Antibody Fv variants against a bacterial transcriptional repressor

The target is a bacterial transcriptional repressor: MAIRSKLNELRTVLRAQGLRATPSRIAVLDLLRSKRRPVSHSEVSAELANAGWDPATLYRNLVDLADVGLVRRTDVGDHVWRFELIDAEHDATRHPHFVCTGCGTVECLPPMELALPKAKTPRSVRQRRVEVQVRGLCDTCG

The starting Fv, numbered sequentially along each chain, is: VH: QVQLVQSGAEVKKPGASVKVSCKASGYTFPDDLMHWVRQAPGQGLEWMGYIFPEEDLIKYNEKFRGKATMTSDTSASTAYMELSSLRSDDTAVYYCARARIKTLAMDYWGQGTTVTVSS VL: DIVMTQSPSTLSASVGDRVTITCKASQDIEDFLAWYQQKPGKAPKLLISDATSLQSGVPSRFSGSGSGTEFTLTISSLQPDDFATYFCQQHIGFPWTFGQGTKLEIK

Backbone model:
């Protein structure tokens, strides 16, 4: 049964990090799990508006999840923090993000191999100690 | 040292408006919530709302929507609350209070501003 | 709205007594509860955050307990400085709400 199994997984994950598995934390973590992309606090608040939790409480939950390493906080250059669930088993390094230059939508890209040019580059680039963003128009904007 | 200093007491007639200020120091003003809390004479505490400048977020208790207007000036580290169309039952002490985002508890309070509405 | 109900509304006690004030929430507020102390003519002072976390500078005779819907503030050995009104407050649900207060008086 998918719903019961999902709730138990979320409770286990929260408890493993020393967090109480409370309804508001479970709801935020489940939302991030279902979105599978970086989302802003305003998106989280809009999605959970019917639950009756205050936006400041939801923001605190996002920060708490980030502090314990379950969630990554990302700024994709527009000065809006976005939050994304970390898949510890498959996310040994940061994955690339697509950023729509038209509407600002941010999506996760699958792992990519980068072909580095022969041009002189910083050591961090050659060692792949970088964050990768791919900027363009999404299918709706383009 | 965190400190919140509010503007002085006000005496107003019914129908007037009043703007209460709360100047903050000792912390990074946009990073935390600034609450407004009302206490009528001999009564308990009543939450009016907050402003969270970092997220451009303002939340009003529905009881005070249309009565209270909250604004802030980040460059002056000052929060404001304006009460409009004052009635005698708006007579109260009005507090500003800072809450850290990590606790959401109101750990520093202004000294309070007494607003008296009488004919 | 989440209703916060304190009991008792008034409590008479003597210096040295152990006192307990309870706060009940009308729905699950997890541990998003604060306790405040207010003396006449003064702004409230935060005592406890997150139901159990004692604020810096607050005497260790104050303690908080509970989670979910029922919470307790305990003063282990009452001092003259502790005669005041105490408020609980939840910050999980909109709107934020205070309990009605408990006035602690000298017996």
């Amino acid at each position: 049964m998918a719903i019961r199994s999902k709730l138990n997984e979320l409770r286990t994950v929260l408890r493993a990090q020393g967090l109480r598995a409370t309804p508001s934390r479970i709801a935020v973590l489940d939302l991030l799990r279902s979105k599978r992309r970086p989302v802003s606090h305003s998106e989280v608040s809009a999605e959970l508006a019917n639950a009756g939790w205050d936006p400041a409480t939801l923001y605190r939950n996002l920060v708490d999840l980030a502090d314990v390493g379950l969630v990554r906080r990302t700024d994709v250059g527009d000065h809006v923090w976005r939050f994304e669930l970390i898949d510890a088993e498959h996310d040994a390094t940061r994955h690339p993000h697509f950023v729509c230059t038209g509407c600002g939508t941010v999506e996760c890209l699958p792992p990519m191999e980068l072909a580095l040019p022969k041009a002189k580059t910083p050591r961090s680039v050659r060692q792949r100690r970088v964050e990768v963003q791919v900027r363009g128009l999404c299918d709706t904007c383009g | 040292q965190v400190q919140l200093v509010q503007s002085g007491a006000e005496v107003k007639k019914p129908g007037a408006s009043v703007k209460v200020s709360c100047k903050a120091s000792g912390y990074t003003f946009p990073d935390d919530l600034m609450h407004w809390v009302r206490q009528a004479p001999g009564q308990g505490l009543e939450w009016m709302g907050y402003i969270f400048p970092e997220e451009d977020l303002i939340k009003y208790n529905e009881k005070f929507r249309g009565k209270a207007t909250m604004t802030s000036d980040t460059s002056a580290s000052t929060a404001y609350m304006e009460l409009s169309s004052l009635r005698s039952d708006d007579t109260a002490v009005y507090y500003c209070a800072r809450a850290r985002i990590k606790t959401l508890a109101m750990d520093y309070w202004g000294q309070g501003t007494t607003v008296t509405v009488s004919s | 709205d989440i209703v916060m109900t304190q009991s008792p509304s008034t409590l008479s006690a003597s210096v040295g007594d152990r006192v307990t004030i309870t706060c009940k929430a009308s729905q699950d507020i997890e541990d998003f509860l604060a306790w405040y102390q207010q003396k006449p003519g003064k702004a409230p002072k935060l005592l406890i955050s997150d139901a159990t976390s004692l604020q810096s500078g607050v005497p260790s005779r104050f303690s908080g307990s509970g989670s979910g819907t029922e919470f307790t503030l305990t003063i282990s050995s009452l001092q003259p400085d502790d005669f005041a009104t105490y408020f609980c407050q939840q910050h999980i649900g909109f709107p934020w709400t205070f309990g009605q207060g408990t006035k602690l008086e000298i017996k």

All structures and outcomes here are computed predictions rather than measurements, and real binding may differ.

The first candidate is light-chain Glu30Leu. The glutamate hydrogen bonds to target Thr22 and Ser24, including the backbone of Ser24, and rests against Thr22 and Pro23. Glu30Leu is predicted to weaken binding greatly, so the starting Fv remains the working design. The model cannot place this variant on the target with confidence. A leucine side chain makes no hydrogen bonds, and their loss is the likely cause.

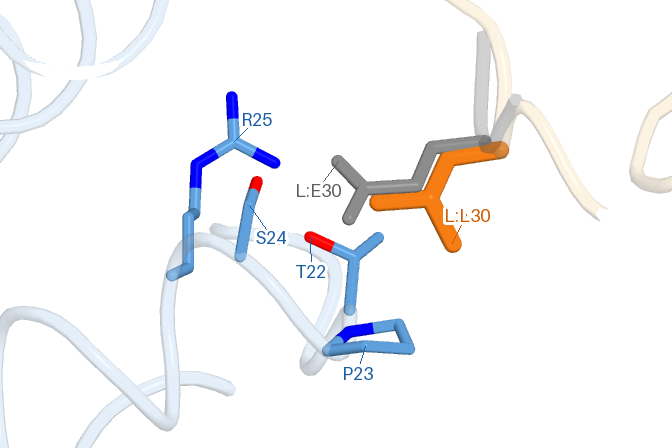
Light-chain Glu30Leu is shown with the old side chain in gray, the new one in orange, and target Thr22, Pro23, Ser24 and Arg25 in blue. Here and below, any dashes link polar atoms that lie close in one sampled model; a bond that most other predictions lack is treated as absent in the text.

Heavy-chain Leu33Tyr changes a CDR-H1 residue that lies against target Ala56. Judged against the working design, the mutation confers greatly diminished predicted binding, and the leucine stays. No reliable complex emerges to show the tyrosine's contacts. One plausible reading is that the space beside target Ala56 fits a leucine but not a longer, rigid ring.

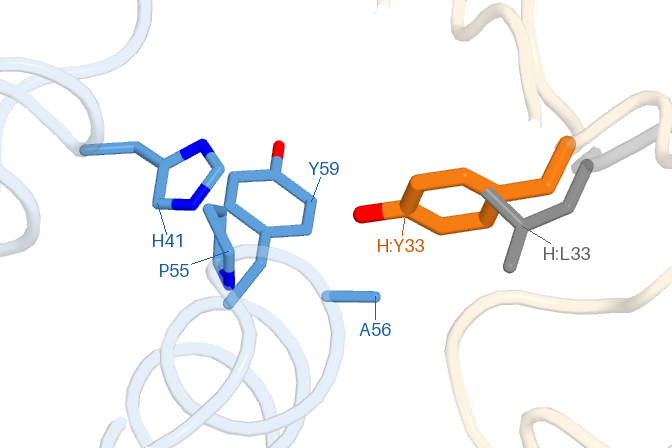
Heavy-chain Leu33Tyr is shown with target His41, Pro55, Ala56 and Tyr59.

Light-chain His91Asn falls in CDR-L3, where the histidine's backbone hydrogen bonds to target Thr57. By the model's reckoning, this variant is a stronger binder than the working design, and it is carried forward. Asparagine keeps the same backbone bond, so the contacts at this position do not explain the gain. The smaller polar side chain may simply fit the loop more easily.

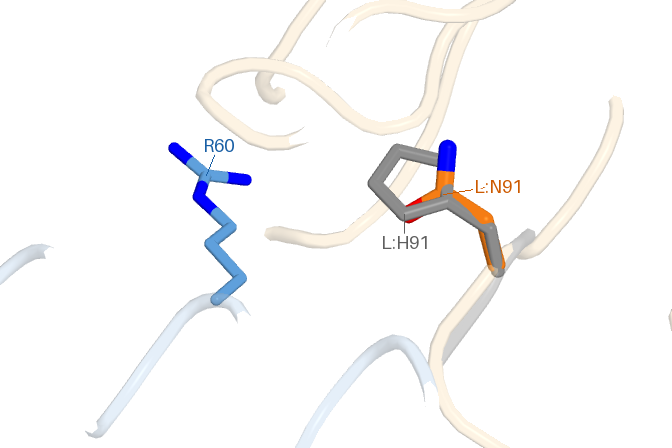
Light-chain His91Asn is shown with target Arg60.

Heavy-chain Leu104Ser alters a CDR-H3 residue that nestles against target Ala56, Thr57 and Arg60. Against the target, Leu104Ser is expected to make for a far worse binder, and it is not kept. The variant's placement is uncertain. Serine is probably too short and polar to cover the stretch of target helix that leucine buries.

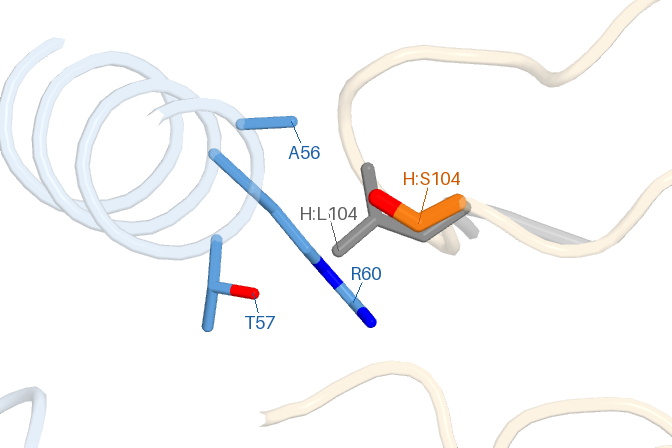
Heavy-chain Leu104Ser is overlaid on the earlier design's pose, with target Ala56, Thr57 and Arg60.

Light-chain Glu30Val returns to the glutamate that bonds to target Thr22 and Ser24 and touches Pro23. Carrying Glu30Val, the binder forms a modelled interaction much weaker than that of the working design, so the glutamate is retained. The model settles on no dependable arrangement. Valine differs from leucine in size and branching yet fares similarly, which points to the missing carboxylate.

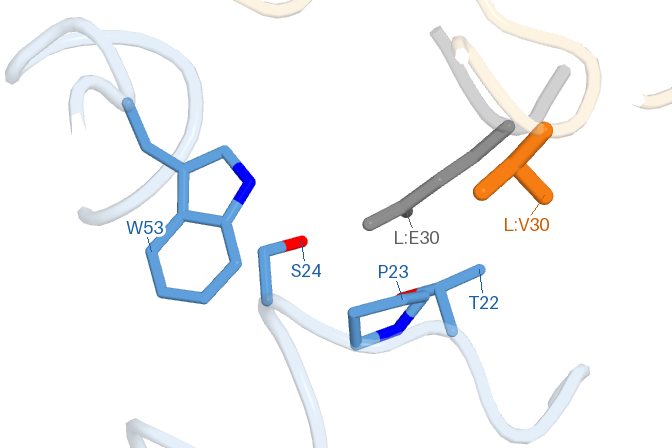
Light-chain Glu30Val is shown with target Thr22, Pro23, Ser24 and Trp53.

Heavy-chain Ile101Leu moves a side-chain branch in CDR-H3, where the working design's isoleucine contacts target Tyr59, Arg60 and Val63. For this variant, the computed affinity declines sharply, and the mutation is dropped. The leucine's contacts cannot be read with confidence. Since the two residues are equal in size and similarly hydrophobic, shape probably matters here, either for fitting the target helix or for holding the loop's conformation.

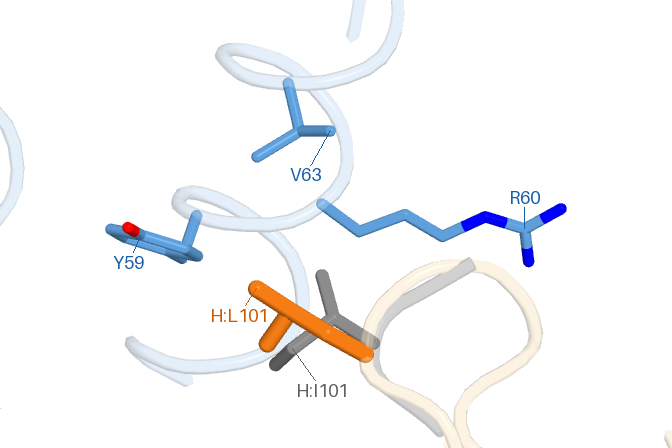
Heavy-chain Ile101Leu is overlaid on the earlier design's pose, with target Tyr59, Arg60 and Val63.

Light-chain Ile92Tyr replaces a residue that leans on target Trp53 and Thr57, while its backbone hydrogen bonds to target Thr57 and to the backbone of Asp54. Ile92Tyr weakens predicted binding severely, leaving the working design as it is. No trustworthy binding geometry results. The bulky ring may crowd the site and pull the loop's backbone away from its partners.

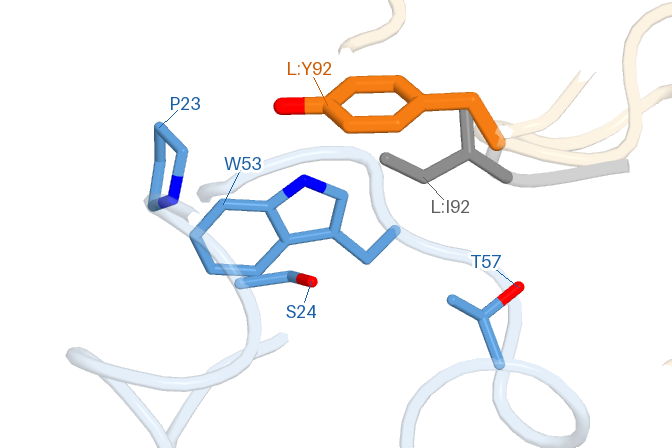
Light-chain Ile92Tyr is overlaid on the earlier design's pose, with target Pro23, Ser24, Trp53 and Thr57.

Heavy-chain Phe52Leu exchanges a CDR-H2 ring that sits against target Tyr59 for an aliphatic side chain. Judged against the working design, it confers diminished binding in the model and is set aside. The leucine still meets target Tyr59, and heavy-chain Leu57 gains a contact with target Pro55. The likely reason for the decline is that phenylalanine offers the tyrosine a broader, aromatic surface, which the added contact does not make up for.

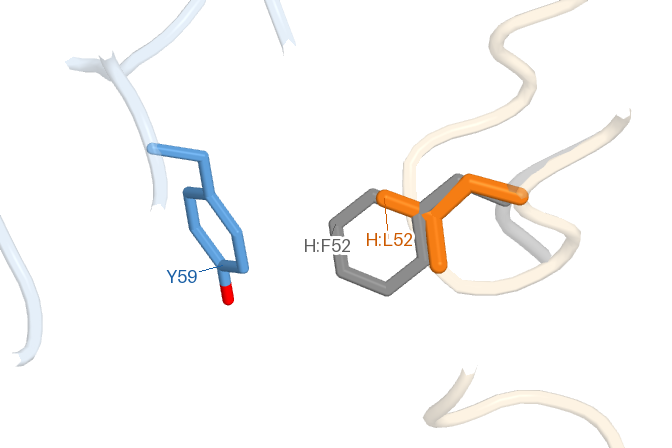
Heavy-chain Phe52Leu is shown with target Tyr59.

Light-chain Glu30Ile puts another side chain in place of the glutamate that engages target Thr22, Pro23 and Ser24. By the model's reckoning, the variant is a far weaker binder than the working design, and it is not adopted. Its position on the target is unresolved. Leucine, valine and isoleucine all lack a side-chain hydrogen-bond acceptor. The site is the start of a target helix, where exposed backbone amides commonly favor a carboxylate, and that may account for all three results.

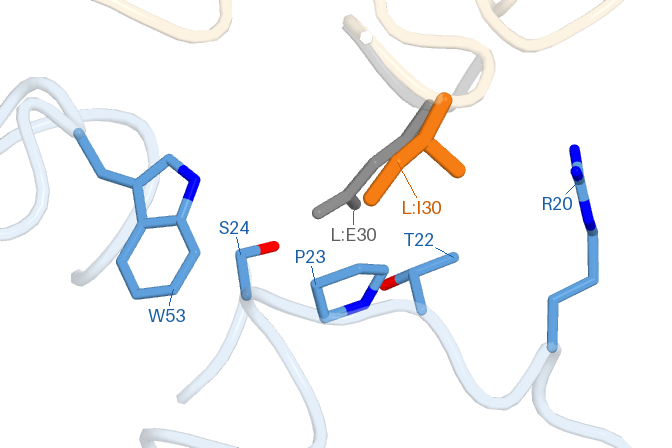
Light-chain Glu30Ile is overlaid on the earlier design's pose, with target Arg20, Thr22, Pro23, Ser24 and Trp53.

Light-chain Ile92Ala shortens the side chain that lies against target Trp53 and Thr57. Against the target, Ile92Ala is predicted to make for a much worse binder, so isoleucine remains. The model yields no convincing complex. Alanine could in principle keep the backbone hydrogen bonds but offers little packing surface. Taken with the tyrosine result, this suggests a site suited to a medium-sized hydrophobic residue.

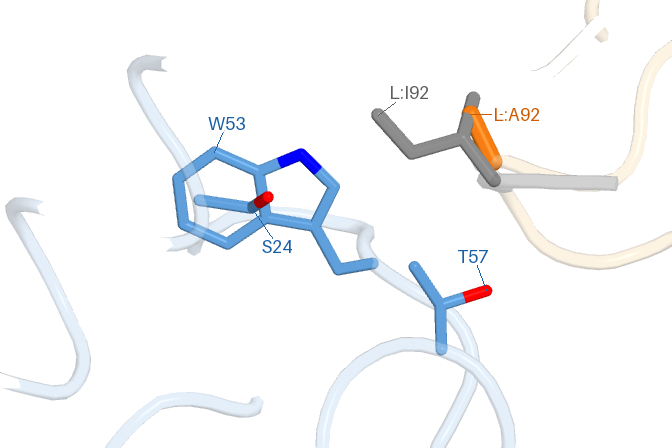
Light-chain Ile92Ala is shown with target Ser24, Trp53 and Thr57.

Heavy-chain Ile101Gln introduces an amide where isoleucine meets target Tyr59, Arg60 and Val63. Carrying Ile101Gln, the binder forms a computed interaction far weaker than that of the working design, and the candidate goes no further. How it would sit on the target is unclear. Glutamine is polar and, like leucine, has no branch next to the backbone, so both results fit a preference for isoleucine's compact, beta-branched shape.

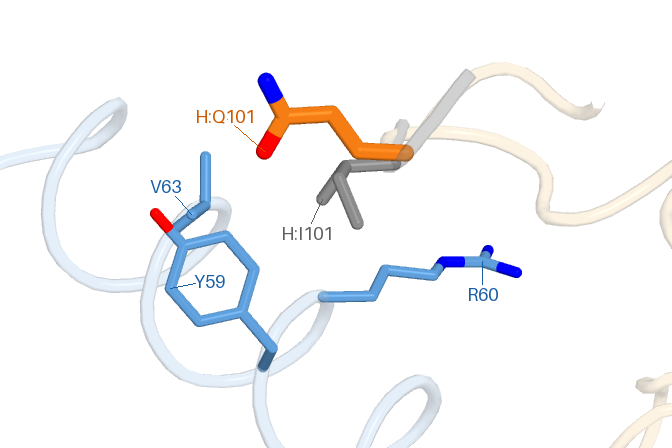
Heavy-chain Ile101Gln is shown with target Tyr59, Arg60 and Val63.

Light-chain Phe94Ser changes a CDR-L3 residue that rests on target Asp54 and shares a backbone-to-backbone hydrogen bond with target Gly52. For this variant, the predicted affinity improves, and it becomes the working design, with light-chain Asn91 still in place. Serine only grazes target Gly52 and Asp54, while heavy-chain Glu54 comes into contact with target Trp81. A small polar residue may be a better neighbor for the charged aspartate than a large hydrophobic ring, or may let the Fv settle a little differently.

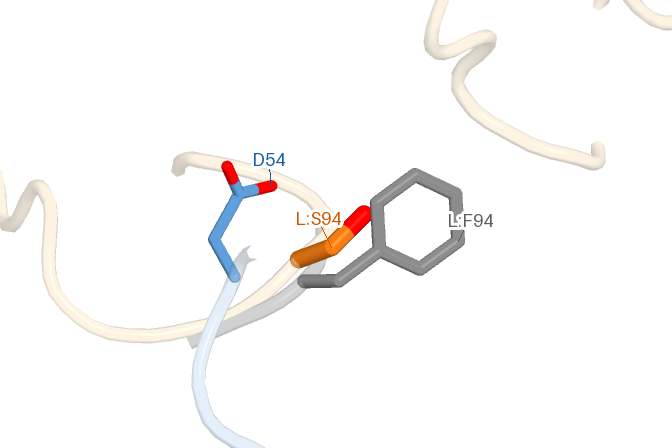
Light-chain Phe94Ser is shown with target Asp54.

Light-chain Asp50Tyr replaces the CDR-L2 aspartate that forms a salt bridge with target Arg60. Asp50Tyr weakens binding in the model, and the aspartate is kept. Tyrosine hydrogen bonds to the arginine and lies alongside it, and heavy-chain Glu54 no longer rests against target Trp81. The neutral contacts probably do not repay the loss of the charge pair.

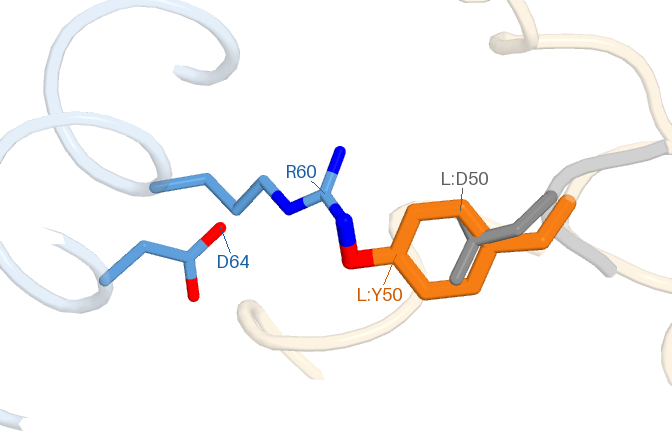
Light-chain Asp50Tyr is shown with target Arg60 and Asp64.

Light-chain Phe32Asn swaps out a CDR-L1 ring that presses against target Thr57 and Arg60. Judged against the working design, it confers improved predicted binding and is carried forward. Asparagine makes only a glancing contact with target Arg60, and the packing between heavy-chain Glu54 and target Trp81 is lost. These reduced contacts do not explain the gain. Possibly a smaller polar neighbor leaves the arginine more room to pair with light-chain Asp50.

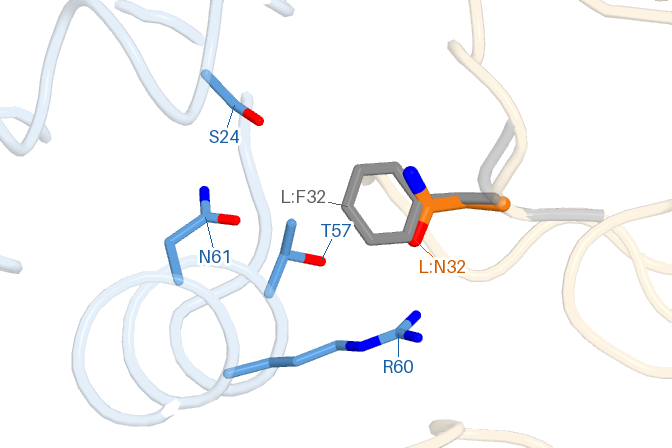
Light-chain Phe32Asn is shown with target Ser24, Thr57, Arg60 and Asn61.

The best design overall carries light-chain Phe32Asn/His91Asn/Phe94Ser and an unchanged heavy chain. It is predicted to bind far better than the starting Fv, although confidence in its modelled interface is only moderate. Its sequence is: VH: QVQLVQSGAEVKKPGASVKVSCKASGYTFPDDLMHWVRQAPGQGLEWMGYIFPEEDLIKYNEKFRGKATMTSDTSASTAYMELSSLRSDDTAVYYCARARIKTLAMDYWGQGTTVTVSS VL: DIVMTQSPSTLSASVGDRVTITCKASQDIEDNLAWYQQKPGKAPKLLISDATSLQSGVPSRFSGSGSGTEFTLTISSLQPDDFATYFCQQNIGSPWTFGQGTKLEIK

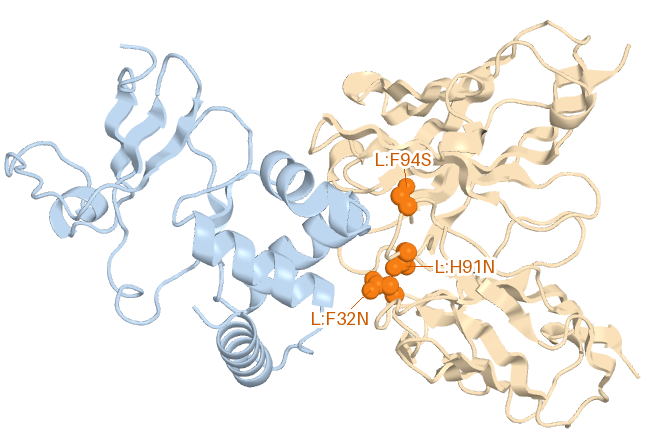
The whole final complex is shown with the target in pale blue, the binder in pale orange, and the side chains that differ from the start as orange spheres.

The predictions favor a binder that covers the target helix from Ala56 to Val63 with closely fitted hydrophobic side chains. Heavy-chain Leu33 meets target Ala56, heavy-chain Leu104 spans target Ala56, Thr57 and Arg60, and the aromatic heavy-chain Phe52 and beta-branched heavy-chain Ile101 meet target Tyr59. Nearby, light-chain Ile92 supplies a medium-sized hydrophobic group for target Trp53 and backbone bonds to target Asp54 and Thr57.

They also favor acidic residues at light-chain 30, facing target Thr22 and Ser24, and at light-chain 50, facing target Arg60. The final model includes salt bridges from light-chain Asp31 to target Arg20 and from heavy-chain Lys102 to target Asp64 and Asp67, along with hydrogen bonds from heavy-chain Tyr50 and light-chain Trp96 to target Asp54, though no candidate tests these. At light-chain 32, 91 and 94, small polar side chains are preferred over the starting rings.

The changes predicted to be worth avoiding are aliphatic residues at light-chain 30, trading the charge at light-chain 50 for a ring, and altering the size or shape of the fitted hydrophobic residues, even by as little as isoleucine to leucine.